# Shaping a minibinder for an Actinomyces DUF4253 protein

The target is a DUF4253 domain-containing protein from Actinomyces, possibly a single domain of it.

Target sequence: MSASATTRPRPAATGTGNPAAPGGTDAVPVAEPGPAREARGLYGPRGWTVSAGVWEVLGRCRDHLRSTAIPAAHGIAPQGLIGDDGVPLDDYTPFHAMGPDGARRLLEVLPAQALEDRQNLAPSLGPLLRACVGAEGRVLLSGYGIGPQRDDERVTVEALWVADPDLQDMEVTEEHGPACRCRELWGAVRRRYELDAEAVPDEIRRVGAAWTGGATGWWLWWD

Starting minibinder: RLDEIAAIMKGLPPKQREDLQKFAENYIANMREAGKADSFEDMTDEQQAAFIPALVDAREFFRLQAHFERKKERYSSGGRRYRRRRR

This is the structural model for those sequences.
């Protein structure tokens, strides 16, 4: 909630008791038996994503799905709703198709440690955001945020969608034999956008849908 | 055009296939209610051509929904750590 210093760190306030007796314990308090009971986000105090303005960015990235007939036809509430106070209503909030403006904003507001975060073996967040900015619409990012309801509060990108025209004619097959170009495709994307993934993507698919603006491109996704 | 529909459905997990089939049935039911077509086979070429992208969009929506559900279960469960290290 507030960015008040009540959650982190204060000067030690151990000087309250004035000892009268010789050599007493000098008020060493009994240590609490477990880990800290106050919640902190991974990269800042609880609520740091709200204070940084993360949810304004992510909220815009989910809205391309907000009014489709598909959720209504199946009784599905729109996901990733952000309340009037700027706090996501759920602790898990997906976003899709983040473009260069959102990526640029996240580069401006995220702490340096958050930019080193990654979804498992996916590229780290910083390189992915820079790829999106540099590609000027040819790269869209998808992932999720964890809200202030949890101590693992963060932003994560798990996938990129790539529309670079020179990559669209590659044949990627499920068999991954010598003729499959999935490794060549990933190699080209990885090198062009300087991505630091620790493994090849778990899923590579050709995708064209409403959320890509109708354009066809390559979805590269890590679990 | 039936081959295209079969290709769209290919490889989907059962829940997603079931959801997509229901979407397709609802789409056709809406066309029947509007007096436009009684079945997919009764649709004009233009109507069939419009149905295919709608079906693709629905498939991608259900695929994304399945990702959301899977992630929410993993990250909302009490014993799960968000950053389990893998090597």
């Amino acid at each position: 909630m507030s960015a008040s210093a009540t959650t982190r760190p204060r000067p030690a306030a151990t000087g309250t008791g004035n000892p009268a007796a010789p050599g007493g314990t000098d008020a060493v308090p009994v240590a609490e038996p477990g880990p800290a009971r106050e919640a902190r986000g991974l990269y800042g105090p609880r609520g740091w994503t709200v204070s940084a303005g993360v949810w304004e960015v992510l909220g815009r990235c989910r809205d391309h799905l907000r009014s489709t007939a598909i959720p209504a036809a199946h009784g599905i509430a729109p996901q990733g709703l952000i309340g009037d106070d700027g706090v996501p209503l759920d602790d898990y909030t997906p976003f899709h198709a983040m473009g260069p403006d959102g990526a640029r904003r996240l580069l401006e507001v995220l702490p340096a440690q958050a930019l080193e975060d990654r979804q498992n073996l996916a590229p780290s967040l910083g390189p992915l955001l820079r790829a999106c900015v540099g590609a000027e619409g040819r790269v869209l990012l998808s992932g999720y945020g964890i809200g202030p309801q949890r101590d693992d509060e963060r932003v994560t990108v798990e996938a990129l969608w790539v529309a670079d025209p020179d990559l669209q004619d590659m044949e990627v097959t499920e068999e991954h034999g010598p003729a499959c170009r999935c490794r060549e495709l990933w190699g080209a994307v990885r090198r062009r956008y300087e991505l630091d993934a620790e493994a090849v993507p778990d899923e590579i698919r050709r995708v064209g849908a409403a959320w890509t603006g109708g354009a066809t491109g390559w979805w590269l996704w890590w679990d | 055009r039936l081959d295209e529909i079969a290709a769209i459905m290919k490889g989907l997990p059962p829940k997603q296939r079931e959801d997509l089939q229901k979407f397709a049935e609802n789409y056709i039911a809406n066309m029947r209610e509007a007096g436009k077509a009684d079945s997919f086979e009764d649709m004009t070429d233009e109507q069939q051509a419009a149905f295919i992208p709608a079906l693709v969009d629905a498939r991608e929506f259900f695929r994304l929904q399945a990702h959301f559900e899977r992630k929410k279960e993993r990250y909302s469960s009490g014993g799960r750590r968000y950053r389990r290290r893998r090597r």

All structures here are computed, and every effect on binding is a judgment drawn from the predicted interface rather than a measurement.

## Helix 3 facing the target's A210 and R205

The first step, D57->A, comes out behind the starting design in the prediction. In that baseline, D57 on the binder's third helix hydrogen bonds to the backbone of A210 in a target loop. Alanine's side chain cannot form such a bond, and the model no longer places the binder with confidence.

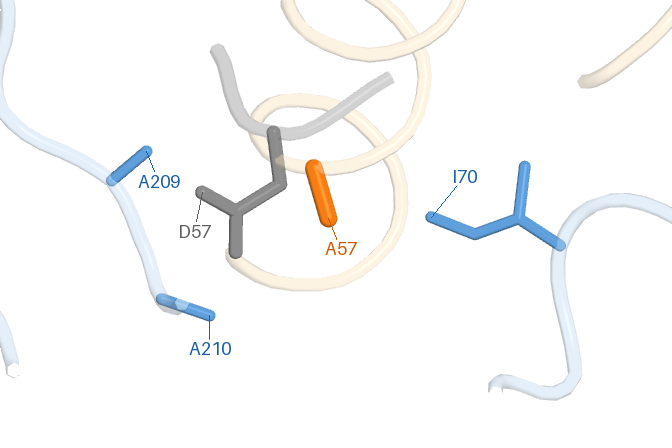
D57->A beside target I70, A209 and A210, with the old side chain in gray, the new one in orange and target residues in blue. These views use one predicted model apiece and draw its polar contacts as dashes; the text counts only contacts that most of the models share.

One helical turn along, E60->N is predicted to diminish binding. The binder's E60 forms a salt bridge with R205 on a target strand. Asparagine is shorter and neutral, so it cannot supply the charge pair, and no reliable binding pose emerges.

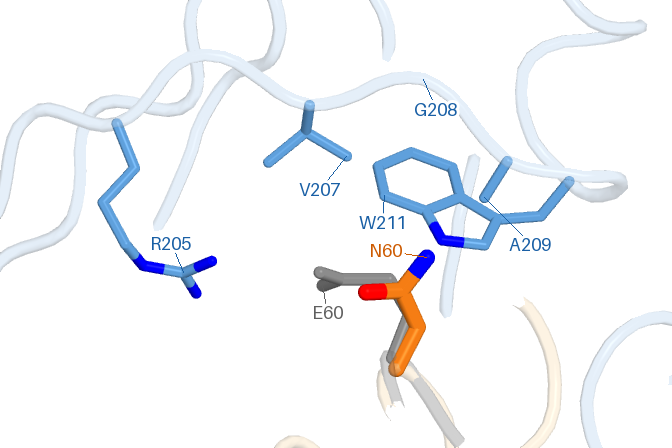
E60->N near target R205, V207 and W211.

E60->V also falls behind the baseline in the prediction. Valine offers target R205 only a small nonpolar group, and its branched shape is less suited to a helix. The binder's placement is again uncertain.

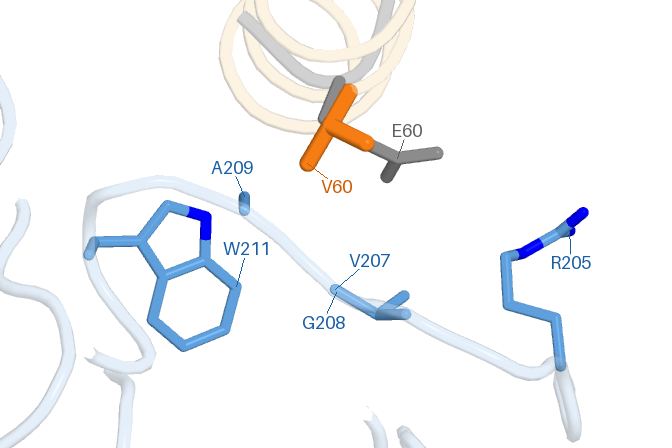
E60->V with target R205, V207 and A209.

Reversing the charge with E60->R is predicted to destabilize the complex. The salt bridge partner of target R205 becomes another positive residue, close to the binder's own R59 and R63. Repulsion is a plausible cause, though there is no dependable pose to inspect.

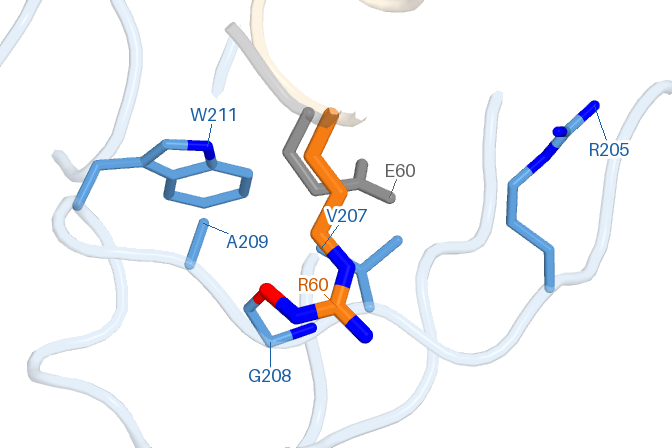
E60->R alongside target R205, G208 and W211.

At the next step, R63->E comes out behind in the prediction. The binder's R63 lies against target R205 despite their matching charges. Glutamate might seem a natural partner, yet the model cannot settle on a complex, which suggests that charge alone does not decide this position.

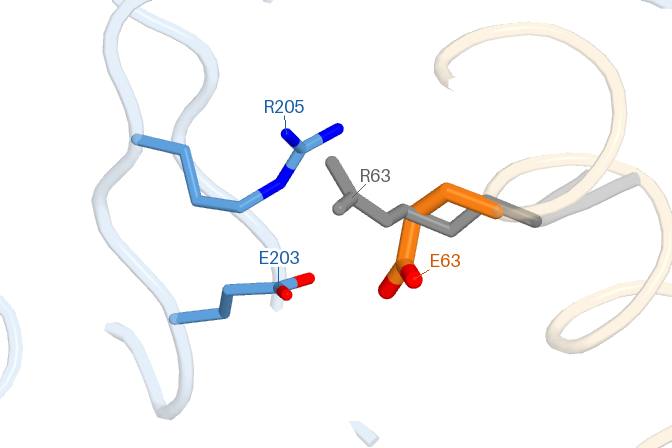
R63->E next to target E203 and R205.

The more conservative R63->K is likewise predicted to diminish binding, and it yields no trustworthy pose. Lysine keeps the positive charge near target R205 but lacks arginine's flat tip. Both it and glutamate may offer too little surface to rest against that residue.

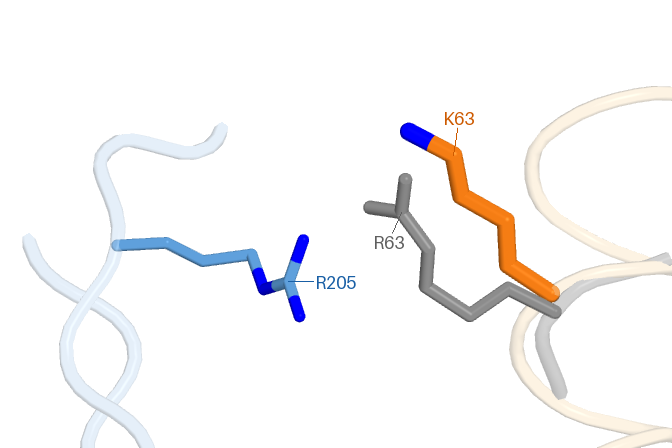
R63->K beside target R205.

Back at binder position 57, D57->V is predicted to destabilize the complex. Valine is roughly the size of aspartate but cannot hydrogen bond to the backbone of target A210. The pose is uncertain, as with alanine, so extra nonpolar bulk seems no substitute for that bond.

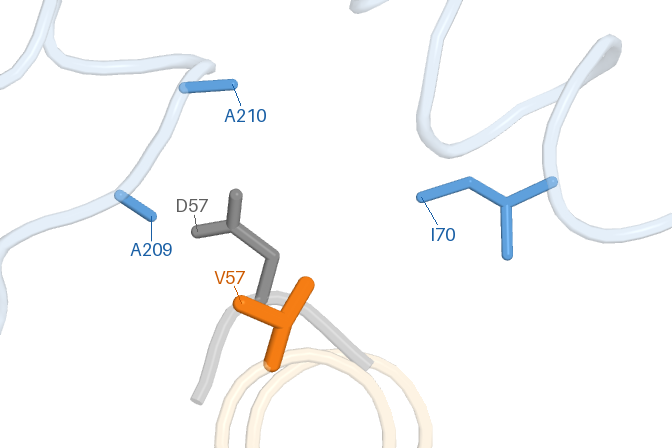
D57->V near target I70, A209 and A210.

With E60->Q, the design trails the baseline in the prediction and has no well-defined placement. Glutamine keeps glutamate's length and nearly its shape while dropping the charge. Taken with the other swaps here, this points to the salt bridge with target R205 as what binder position 60 contributes.

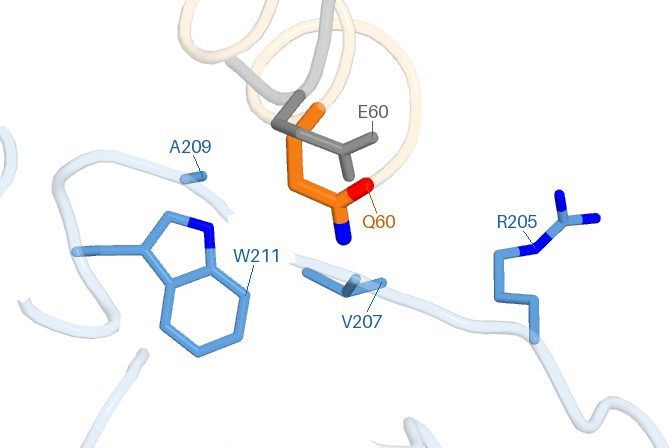
E60->Q with target R205, V207 and W211.

## The binder's tail near target N120

Y82->Q leaves predicted binding about the same. In the binder's tail, Y82 only grazes target R150, whereas Q82 makes a backbone hydrogen bond to target N120 in a shifted pose. The binder's R81 gains a salt bridge with target D117 and a hydrogen bond to the backbone of R118, but also approaches the positive R154. These changes may offset one another, and the starting design remains the baseline.

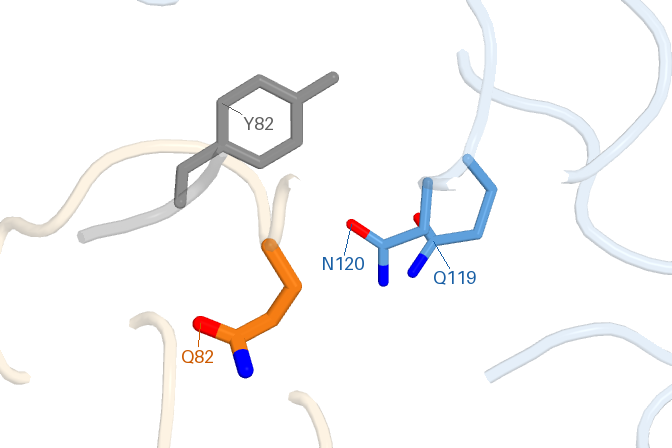
Y82->Q near target Q119 and N120, with the old binder laid onto the new pose.

## The middle of helix 3 and target W219 and H74

R63->Y is predicted to boost binding by a large margin. Where arginine pressed a like charge against target R205, tyrosine rests against both R205 and W219 and hydrogen bonds to target E203 and W219.

The likely advantage is that a neutral ring supplies a broad packing surface without repulsion, while its hydroxyl reaches polar partners. Neither glutamate nor lysine offers that combination. The design carrying Y63 becomes the baseline.

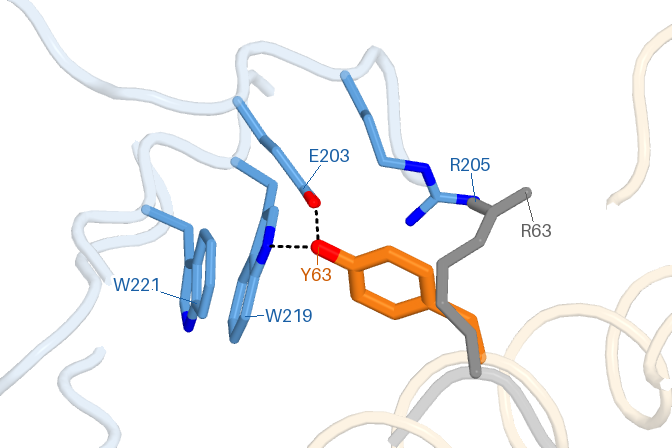
R63->Y among target E203, R205, W219 and W221.

On this baseline, the neighboring swap F62->L comes out behind in the prediction. The binder's F62 nestles against I70 and H74 on a target helix. Leucine only brushes H74, and the pose moves. It is still hydrophobic, but probably lacks the reach and flat face to cover both residues.

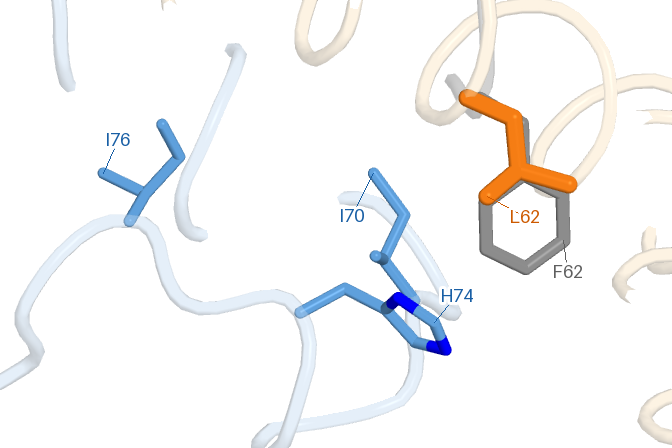
F62->L facing target I70, H74 and I76.

## The tail and the rim of the interface

Swapping R85->Q makes little difference to predicted binding. Neither side chain at this tail position keeps a lasting contact with the target, so the charge appears dispensable. The pose shifts and the binder's F23 loses its contact with target H74, at no evident cost. The baseline keeps R85.

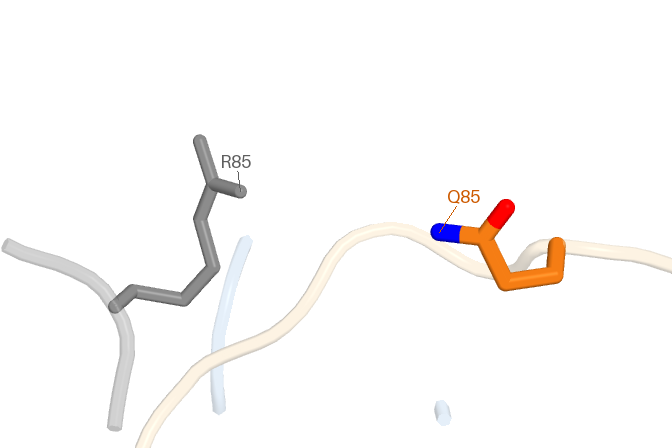
R85->Q with the old binder laid onto the new pose and no target residue close enough to be drawn.

E69->S comes out about level in the prediction and is not carried forward. Although on helix 3, the binder's E69 has no consistent target partner, and serine makes only a glancing contact with target Q79. Binder F23 again parts from target H74, which suggests that this contact matters little.

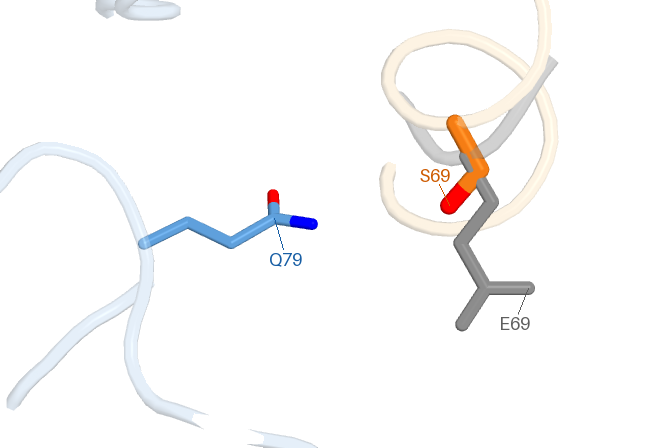
E69->S near target Q79.

## The end of helix 3 along target Y92

The step K72->R leaves the predicted stability of the complex essentially unchanged. In the baseline, the binder's K72 lies along target Y92 and forms a salt bridge with target D90. Arginine keeps the Y92 contact without the bridge, hinting that packing counts for more here than the charge pair. K72 stays.

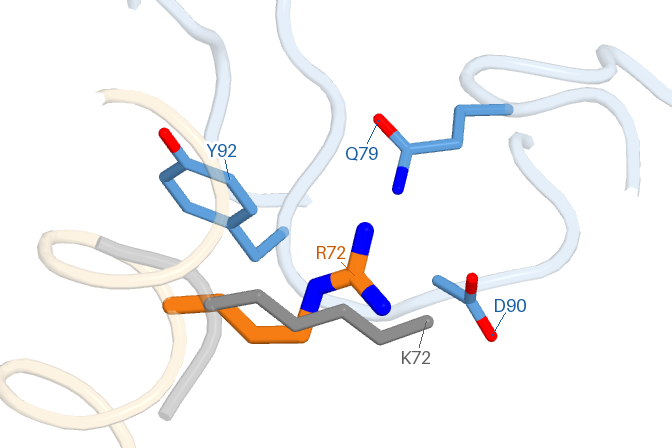
K72->R with target Q79, D90 and Y92.

Next door, K71->Y is predicted to diminish binding. The binder's K71 sits against target Y92 and D223 and forms a salt bridge with target E158. Tyrosine still meets Y92 and hydrogen bonds to target R150, but gives up the contacts with both acids.

The pose also shifts, separating binder K72 from target Y92 and breaking the hydrogen bond from binder Y75 to target Q119. This acidic spot seems to suit a flexible positive side chain better than a ring.

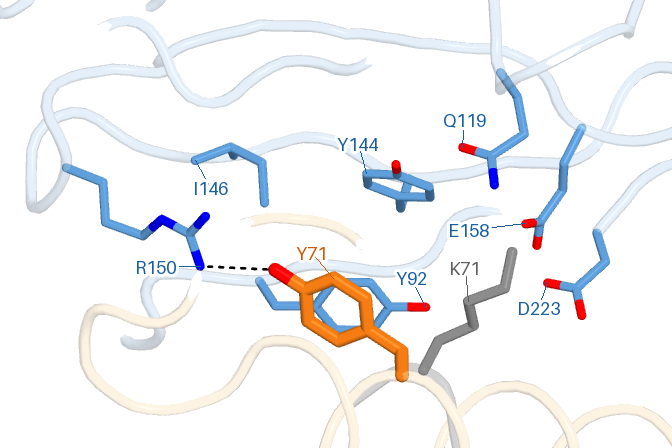
K71->Y among target Y92, R150, E158 and D223.

## The target loop at A209 and A210

D57->T, made with Y63 in place, is predicted to destabilize the complex. The binder's D57 both touches target A210 and hydrogen bonds to its backbone, while threonine merely skims A209 and A210 in an altered pose. Its hydroxyl does not reproduce the bond. Alanine, valine and threonine all lack the carboxylate, which is probably what holds this loop.

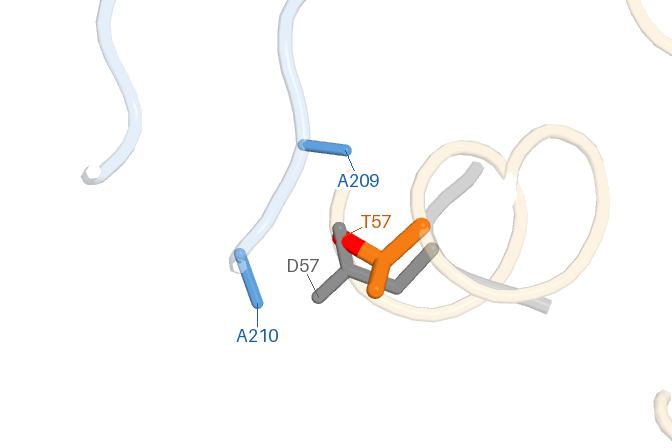
D57->T beside target A209 and A210.

## The target patch at L65, P94 and H96

F68->W comes out ahead in the prediction. The binder's F68 rests on target L65 and P94. Tryptophan keeps both contacts and extends to target H96, so its larger ring system plausibly covers this patch more fully.

The pose adjusts too. Binder K71 gains contact with target Y144, while binder Y75 hydrogen bonds to Y144 and meets I146. In exchange, binder F61 leaves target P71, F62 leaves I70, and Y75 loses its bond to Q119. The gain may therefore owe something to the whole rearrangement. W68 joins Y63 in the baseline.

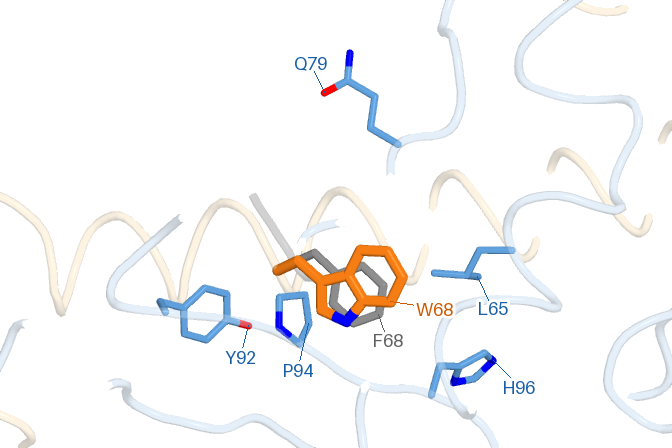
F68->W with target L65, Y92, P94 and H96.

## The assembled interface

The best design carries R63->Y and F68->W. It comes out far ahead of the start in the prediction, and its interface is modelled with confidence.

Final sequence: RLDEIAAIMKGLPPKQREDLQKFAENYIANMREAGKADSFEDMTDEQQAAFIPALVDAREFFYLQAHWERKKERYSSGGRRYRRRRR

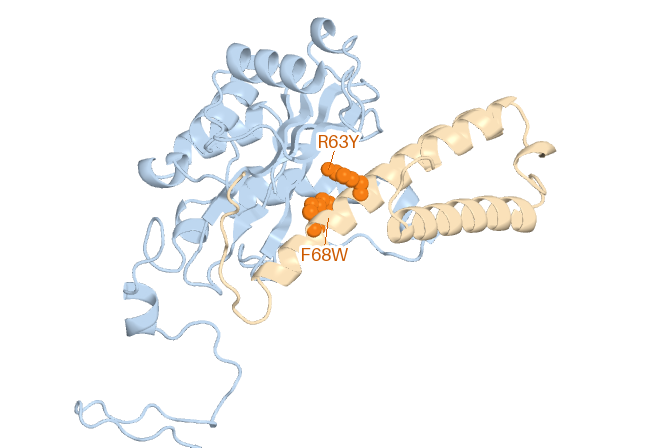
The whole final complex, with the target in pale blue, the binder in pale orange and the side chains that differ from the start as orange spheres.

## What this target wants from a binder

The predictions favor an interface carried by helix 3, with aromatic side chains at particular sites. Binder position 63 does best with tyrosine, which packs against target R205 and W219 and hydrogen bonds to E203 and W219. Position 68 prefers tryptophan, spanning target L65, P94 and H96, and position 62 prefers phenylalanine to leucine beside target H74. Binder F61, L64, H67 and Y75 add further packing in the model, though no swap tests them.

The predictions also favor keeping specific charged groups on the binder: aspartate at 57 for the backbone of target A210, glutamate at 60 for target R205, and lysine at 71 for target E158 and D223.

They argue against removing either acid, against arginine, lysine or glutamate at 63, and against trading the lysine at 71 for tyrosine. Binder positions 69, 72, 82 and 85 each tolerate the one swap tried, with no predicted gain.